# Designing a minibinder for a Penicillium DUF124 domain-containing protein

Target sequence: MPQGTGTLTSDKGRVLGQFEVEGAQYIFVGNLTGFGQSFSIPNADVTYDAADQLHKESEGFEELPMEKDQIELRLKNGVAITGGFDMPFSDSEVKKGTIVGGGGKWLKL

Starting binder, 93 residues: NNEEEEEEEVKISKIDRIILEIVLNALKRAYDEGDDVEDIIEILKYLLKGASNPTIINILEKLLDMLENVEDEDFLRDKIEDAIDEIEEILKQ

Folding the sequences together gives this model.
Amino acid sequence: MPQGTGTLTSDKGRVLGQFEVEGAQYIFVGNLTGFGQSFSIPNADVTYDAADQLHKESEGFEELPMEKDQIELRLKNGVAITGGFDMPFSDSEVKKGTIVGGGGKWLKL
Amino acid sequence: NNEEEEEEEVKISKIDRIILEIVLNALKRAYDEGDDVEDIIEILKYLLKGASNPTIINILEKLLDMLENVEDEDFLRDKIEDAIDEIEEILKQ
């Protein structure tokens, strides 16, 4: 399965990512719902079936349970962004049953 | 304690630096390829909607005004180069 690498950050639910995919730079811009705290993922992966899935049209995230040490952002078209937080959250910061949603889009540089 | 002086001149947070790095990369791409700035404008508009730091807001508003109003490609390229230099100076702190 093809894979790109990069970084992802969220600032109060505003998601910014920068990835290298097949030799080109892609920016992901989006938002999270259900979890508003900021985080950083210094080693994020993006997986896809074809690079044209990383497109300018907005895609929603599948709603998934939030974990304390990592995140999975699965776009409805099958693209997934995954990675571990640079600083895992505590139990008080991520309540059991927290569901993350939202969405975003890609811009190829 | 001596390392702190760099932040007092321009107060740029870690997230603000990430924003400026994205803008810098986008502008460098526009400079190198010389056209198709609509994607850059779109990126800047997204970043502006989320920005809370007045310094970042002012930078983004200036860049949008420049990109939306300069029609001559050669003159726009000169303006992009100037903007790249300004952002690189900020990021050196």

The site lies mainly on the target's strands, with nonpolar L16, I27, V29 and L107 among polar and charged neighbors. The binder meets it with helices 1 and 2. All structures and binding effects here are inferred by computation, not observed.

Each mutant is compared with the baseline, the best design so far. Replacements are always in the binder.

## I18F, D39N and E42A

Binder I18 rests on target T9, while D39 and E42 form salt bridges with target K56 and K105. How do I18F, D39N and E42A alter the interaction?

They leave the predicted interaction about the same, so the baseline stays. F18 spreads over target T7, T9, L16, G17 and Q18, but both salt bridges vanish. Gains and losses may cancel.

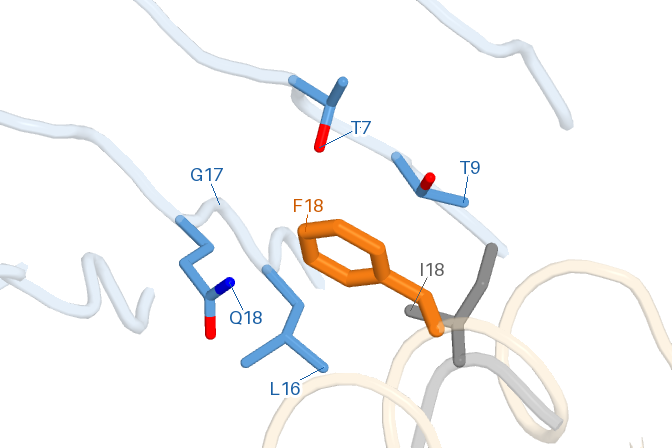
I18F beside target T7, T9, L16, G17 and Q18, with the old side chain gray, the new one orange and target residues blue. Each close-up shows one of several predicted models, with close polar atoms joined by dashes; only those that persist from model to model count as bonds in the text.

## I18W and R29W

In helix 1, I18 touches target T9 and R29 touches target L109. Should I18W with R29W be avoided?

Yes, predicted binding drops. The mutant cannot be placed reliably on the target, so contacts offer no explanation.

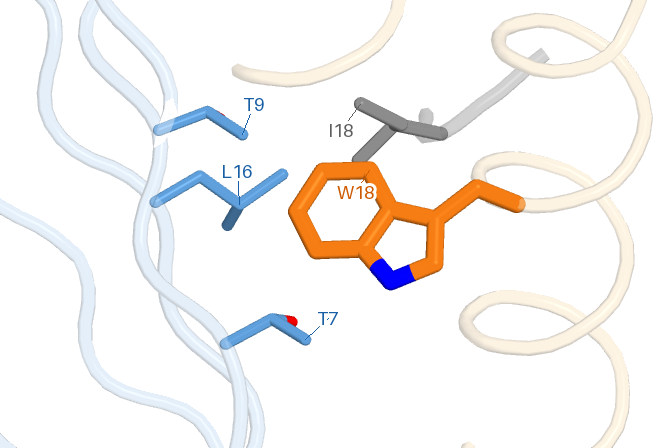
I18W near target T7, T9 and L16.

## I18F and I22V

Binder I18 meets target T9, and I22, a turn away, meets target L16 and I27. Does I18F with I22V raise binding?

It does in the prediction, and this becomes the baseline. F18 again covers the strand surface from target T7 to Q18, while V22 keeps L16 and I27 and adds Q18. The smaller valine may make room for the ring, though neither replacement is isolated.

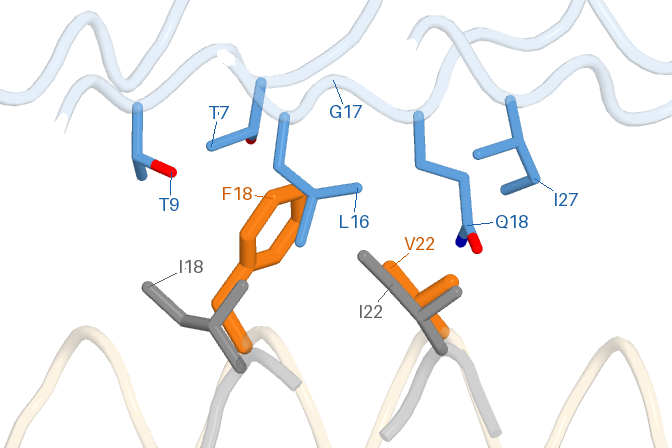
I18F and I22V with target T7, T9, L16, G17, Q18 and I27.

## E42Y

In helix 2, E42 pairs with target K105. Does E42Y favor or disfavor binding?

It favors predicted binding and is carried forward. Y42 hydrogen-bonds to target K105 and lies against both K105 and L107. The ring probably adds nonpolar contact while retaining a polar link.

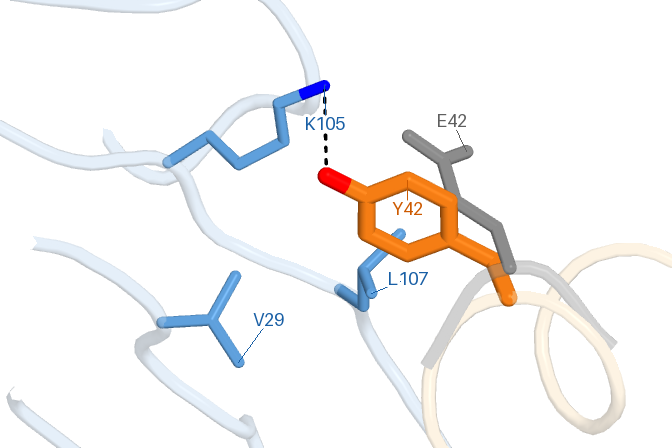
E42Y near target V29, K105 and L107.

## G50I

G50, in helix 2, only grazes target D11 and R14. Would G50I tighten or loosen the grip?

It is predicted to tighten it, and joins the baseline. I50 settles against target R14 and L16, probably filling space that glycine leaves empty.

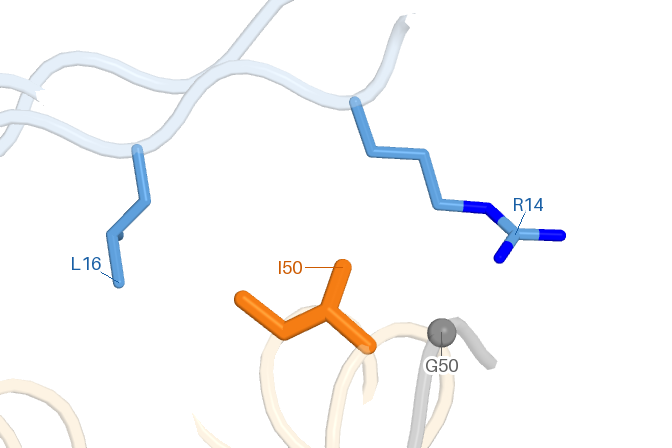
G50I beside target R14 and L16.

## F18Y, E21H and R29N

Binder F18 covers the patch around target T9, E21 brushes target Q18, and R29 hydrogen-bonds to the backbone of target L109. Is binding enhanced by F18Y, E21H and R29N?

No, it is predicted to be greatly diminished. Y18 adds hydrogen bonds to target T7 and Q18, H21 remains peripheral, and N29 loses the bond to L109. That loss, or the cost of burying a hydroxyl, could be responsible.

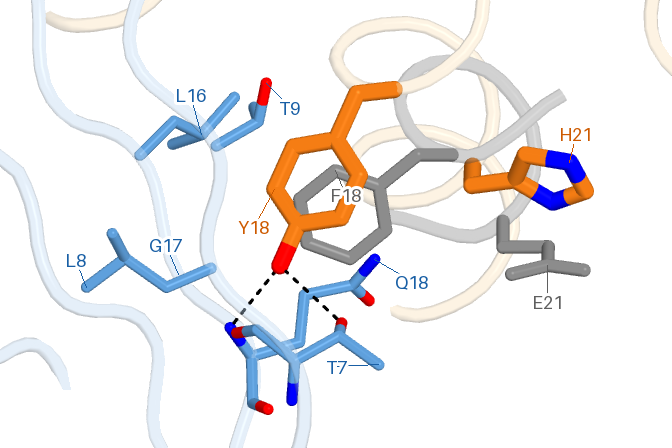
F18Y and E21H near target T7, T9, L16 and Q18.

## K14A and N25F

In helix 1, K14 forms a salt bridge with target D86, and N25 hydrogen-bonds to target Q18. How do K14A and N25F alter the interaction?

The predicted interaction is much diminished, and no dependable bound structure emerges. Both new side chains lack the old polar groups, but their effects cannot be separated.

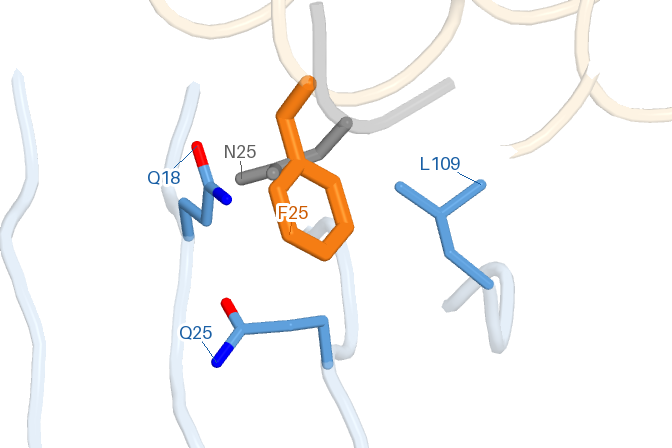
N25F near target Q18, Q25 and L109.

## N25Q, R29F and Y46W

Binder N25 bonds to target Q18 and R29 to target L109. Y46, in helix 2, lies on target V15, L16 and V29 and bonds to the backbone of V15 and G30. Should N25Q, R29F and Y46W together be avoided?

Yes, modelled binding drops steeply. The mutant's placement is too uncertain to show why.

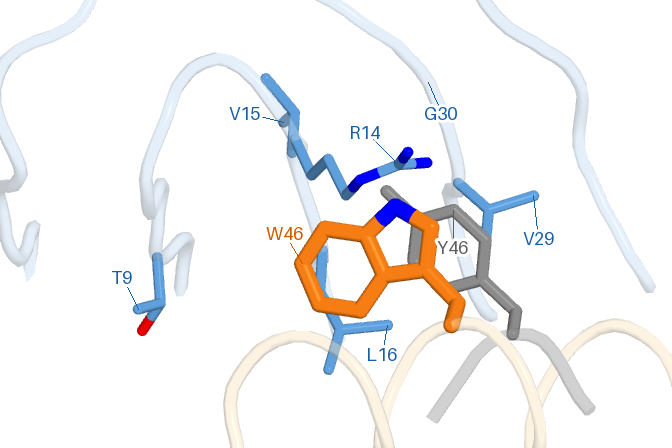
Y46W near target R14, V15, L16, V29 and G30.

## N25F and D39N

Binder N25 bonds to target Q18, while D39 pairs with target K56 and touches L107. Does N25F with D39N raise binding?

It doesn't; predicted binding falls sharply. F25 moves onto target Q25 and L109, and N39 only skims L107 and K108. Losing both polar links together may be too costly on this baseline.

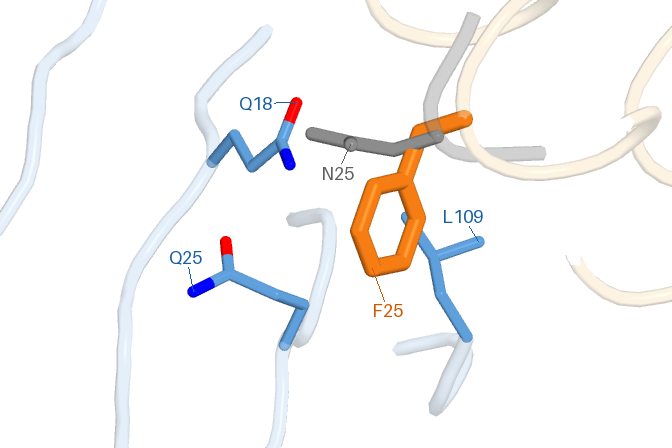
N25F with target Q18, Q25 and L109.

## I15L and Y46E

Binder I15 touches target T9, and Y46 sits on target V15, L16 and V29, with backbone bonds to V15 and G30. Do I15L and Y46E favor or disfavor binding?

They favor it in the model, and both are kept. L15 reaches target T9, D11, R14 and L16. E46 lies along V29, K105 and L107 and forms a salt bridge with K105, while binder D39 loses its bridge to K56. Broader packing and the new charge pair may both contribute.

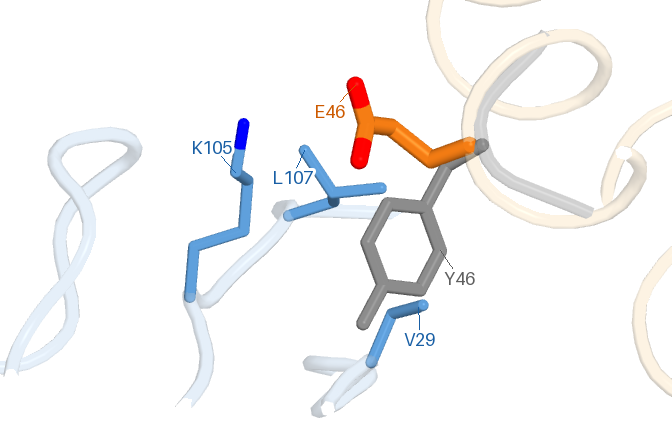
Y46E near target V29, K105 and L107, with the old binder laid onto the new pose.

## N25F

Binder N25 still hydrogen-bonds to target Q18. Would N25F alone tighten or loosen the grip?

Neither, the prediction suggests, and N25 stays. F25 trades the bond for contact with target Q25 and L109, while binder R29 stops packing against L109. The earlier losses involving N25F therefore probably depend on the accompanying replacements or the older baseline.

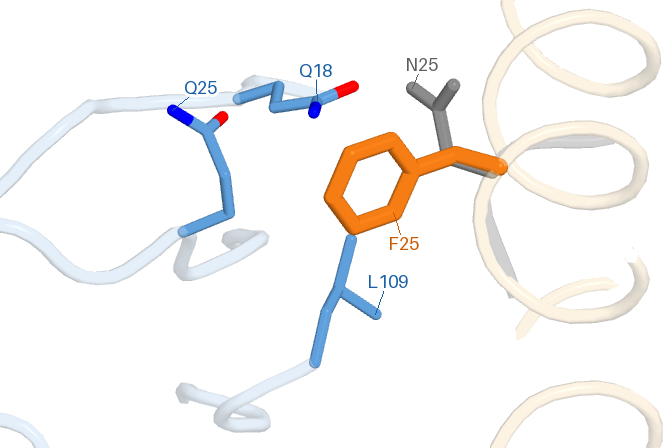
N25F beside target Q18, Q25 and L109.

## I43F, E46R and S52E

Binder I43 rests on target L107 and L109, E46 pairs with target K105, and S52, in a loop, grazes target R14. Is binding enhanced by I43F, E46R and S52E?

No, computed binding is far weaker. F43 adds target I27. E52 pairs with target K12 and R14 but approaches the negative D11, and R46 sets a positive charge beside K105. Turning that salt bridge into repulsion is a plausible cause.

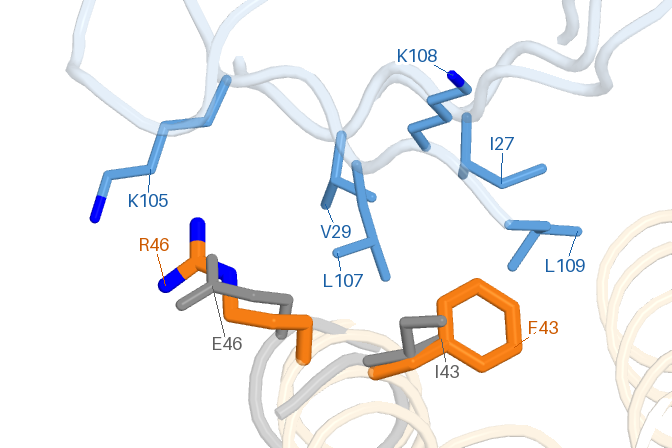
I43F and E46R near target I27, V29, K105, L107 and L109.

## I50V and S52T

Binder I50 fits against target R14, L16 and V29, and S52 brushes R14. How do I50V and S52T alter the interaction?

They are predicted to diminish it greatly. T52 touches target R14, but V50 loses L16 and V29, and helix 1 sheds contacts too. Valine seems too short here, although T52 may share the blame.

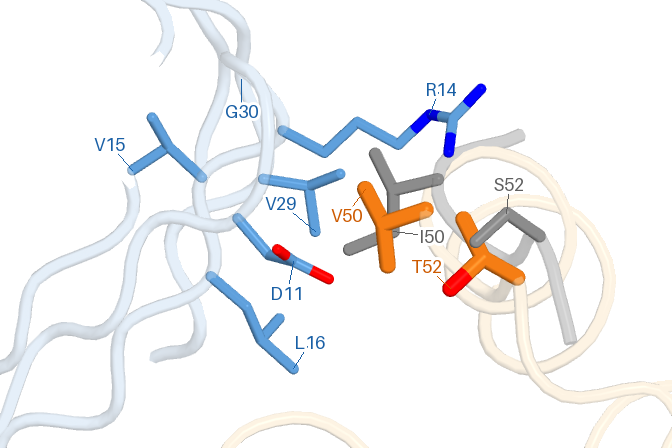
I50V and S52T near target D11, R14, L16 and V29.

## L15T

In helix 1, L15 contacts target T9, D11, R14 and L16. Should L15T be avoided?

Yes, predicted binding drops heavily. T15 holds no lasting contact, the binder shifts, and its K14 loses the salt bridge to target D86. A longer nonpolar side chain apparently anchors this end of the helix.

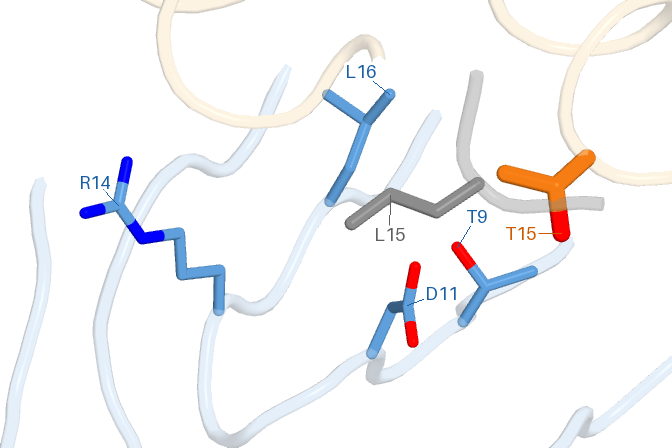
L15T with target T9, D11, R14 and L16.

## A26R and I50A

Binder A26 lies just within reach of target L109, and I50 contacts target R14, L16 and V29. Does A26R with I50A raise binding?

It doesn't; it lowers predicted binding greatly. R26 gains nothing, and binder R29 loses its hold on L109. A50 retains L16 and a backbone bond to R14 but no longer reaches V29. Shrinking position 50 is again a likely cause, though not an isolated one.

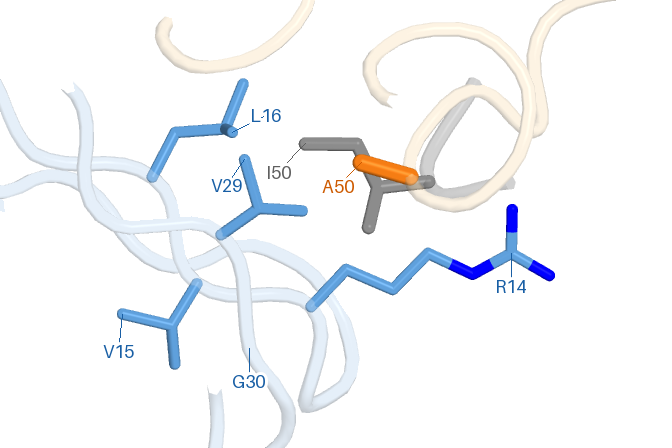
I50A near target R14, L16 and V29.

## D39N, L47I and F75I

Binder D39 now has no stable target partner, L47 touches target L16, and F75, in helix 4, makes no regular contact. Do D39N, L47I and F75I favor or disfavor binding?

They favor predicted binding and form the new baseline. N39 hydrogen-bonds to the backbone of target K108, I47 only brushes L16, and I75 stays off the interface. With the K56 bridge already gone, asparagine may add a bond at little cost, but the credit cannot be assigned.

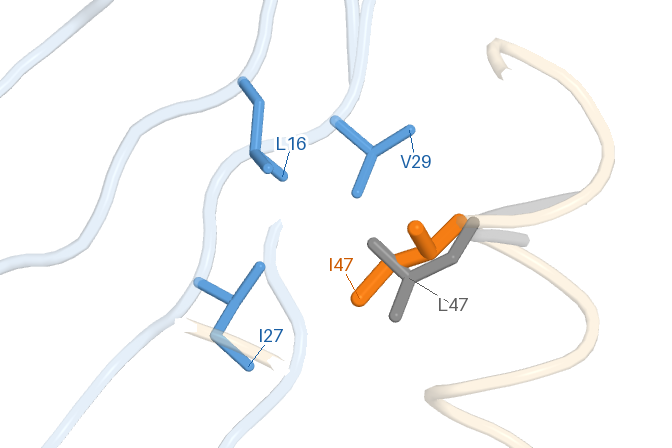
L47I near target L16, I27 and V29.

## F18W

Binder F18 lies over target T7, T9, L16 and G17. Would F18W tighten or loosen the grip?

It is expected to loosen it greatly. W18 sits on target T7, L8 and T9, abandoning L16 and G17, and binder V22 also loses L16. The larger ring appears not to fit where phenylalanine does.

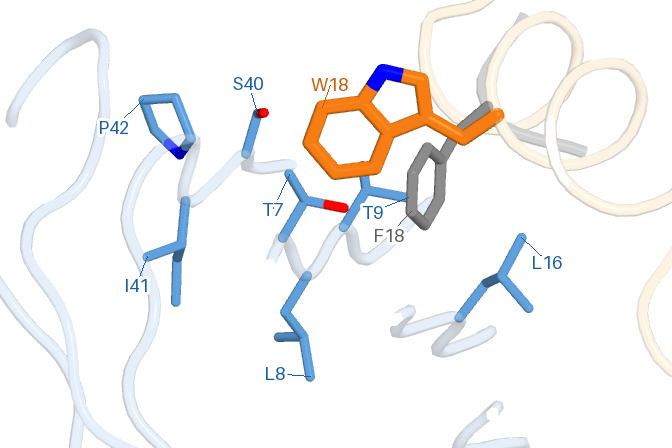
F18W near target T7, L8, T9 and L16.

## L15Q and Y42W

Binder L15 contacts target T9, D11 and R14, and Y42 rests on target L107. Is binding enhanced by L15Q and Y42W?

No, it is much diminished in the prediction. Q15 hydrogen-bonds to target T9 and the R14 backbone, and W42 touches K56 and L107. A polar residue at 15 may again be the problem, but tryptophan's effect is unresolved.

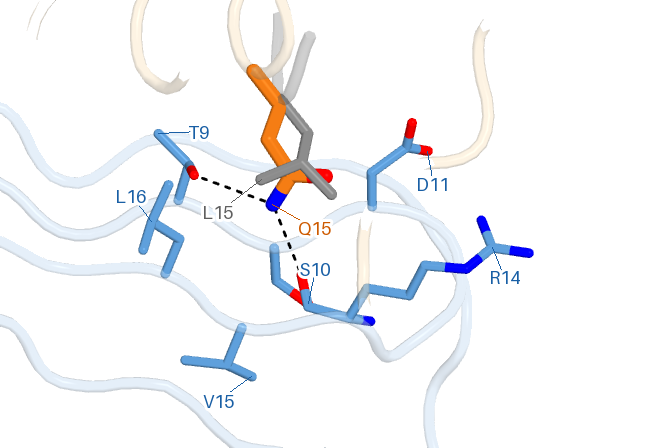
L15Q near target T9, D11, R14 and L16.

## Y42E

Binder Y42 lies against target L107. How does Y42E alter the interaction?

The predicted interaction is essentially unaltered, and Y42 stays. E42 keeps L107 and forms a salt bridge with target K56, which may offset losing the ring. With E46 now serving K105, tyrosine seems to matter less than before.

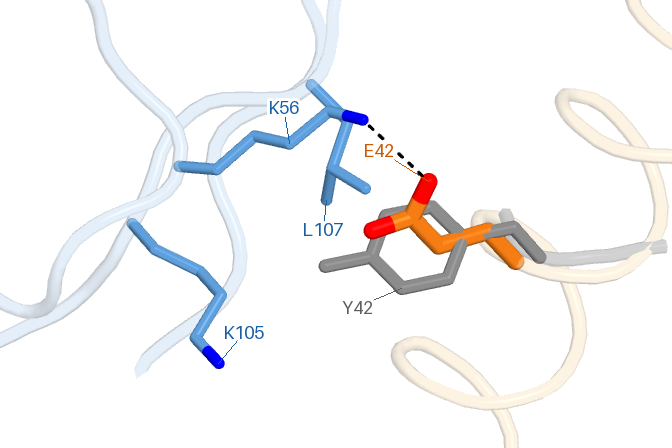
Y42E with target K56, K105 and L107.

## What this target wants

The best design carries I15L, I18F, I22V, D39N, E42Y, Y46E, L47I, G50I and F75I. It is predicted to bind far better than the start, with a confidently modelled interface.

Final sequence: NNEEEEEEEVKISKLDRFILEVVLNALKRAYDEGDDVENIIYILKEILKIASNPTIINILEKLLDMLENVEDEDILRDKIEDAIDEIEEILKQ

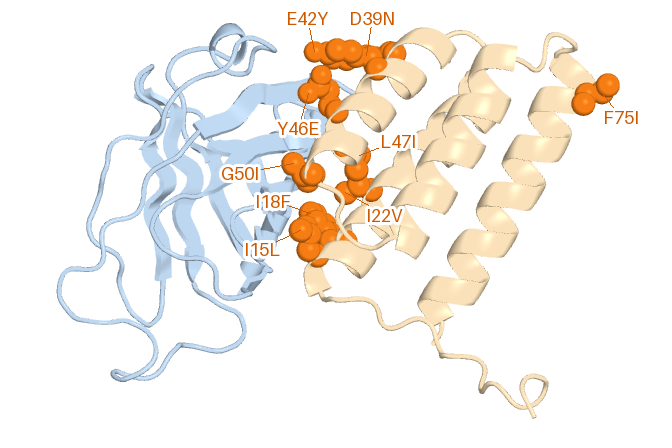
The final complex, with the target pale blue, the binder pale orange and side chains that differ from the start as orange spheres.

The predictions favor well-fitted nonpolar side chains around target L16. Binder helix 1 supplies leucine at 15, phenylalanine at 18, isoleucine at 19 and valine at 22. Helix 2 supplies isoleucine at 50 for target R14, L16 and V29, and at 43 for I27, L107 and L109.

Around this core, the favored design pairs binder K14 with target D86 and E46 with K105, while R29 and N39 bond to the target backbone. Position 42 accepts tyrosine or glutamate once E46 is present, and 25 then tolerates phenylalanine.

The predictions argue most clearly against threonine at 15 and tryptophan at 18. Combined replacements also caution against shrinking 50, placing a positive charge at 46 or giving up R29. Extra bulk or extra hydrogen bonds do not by themselves ensure better predicted binding.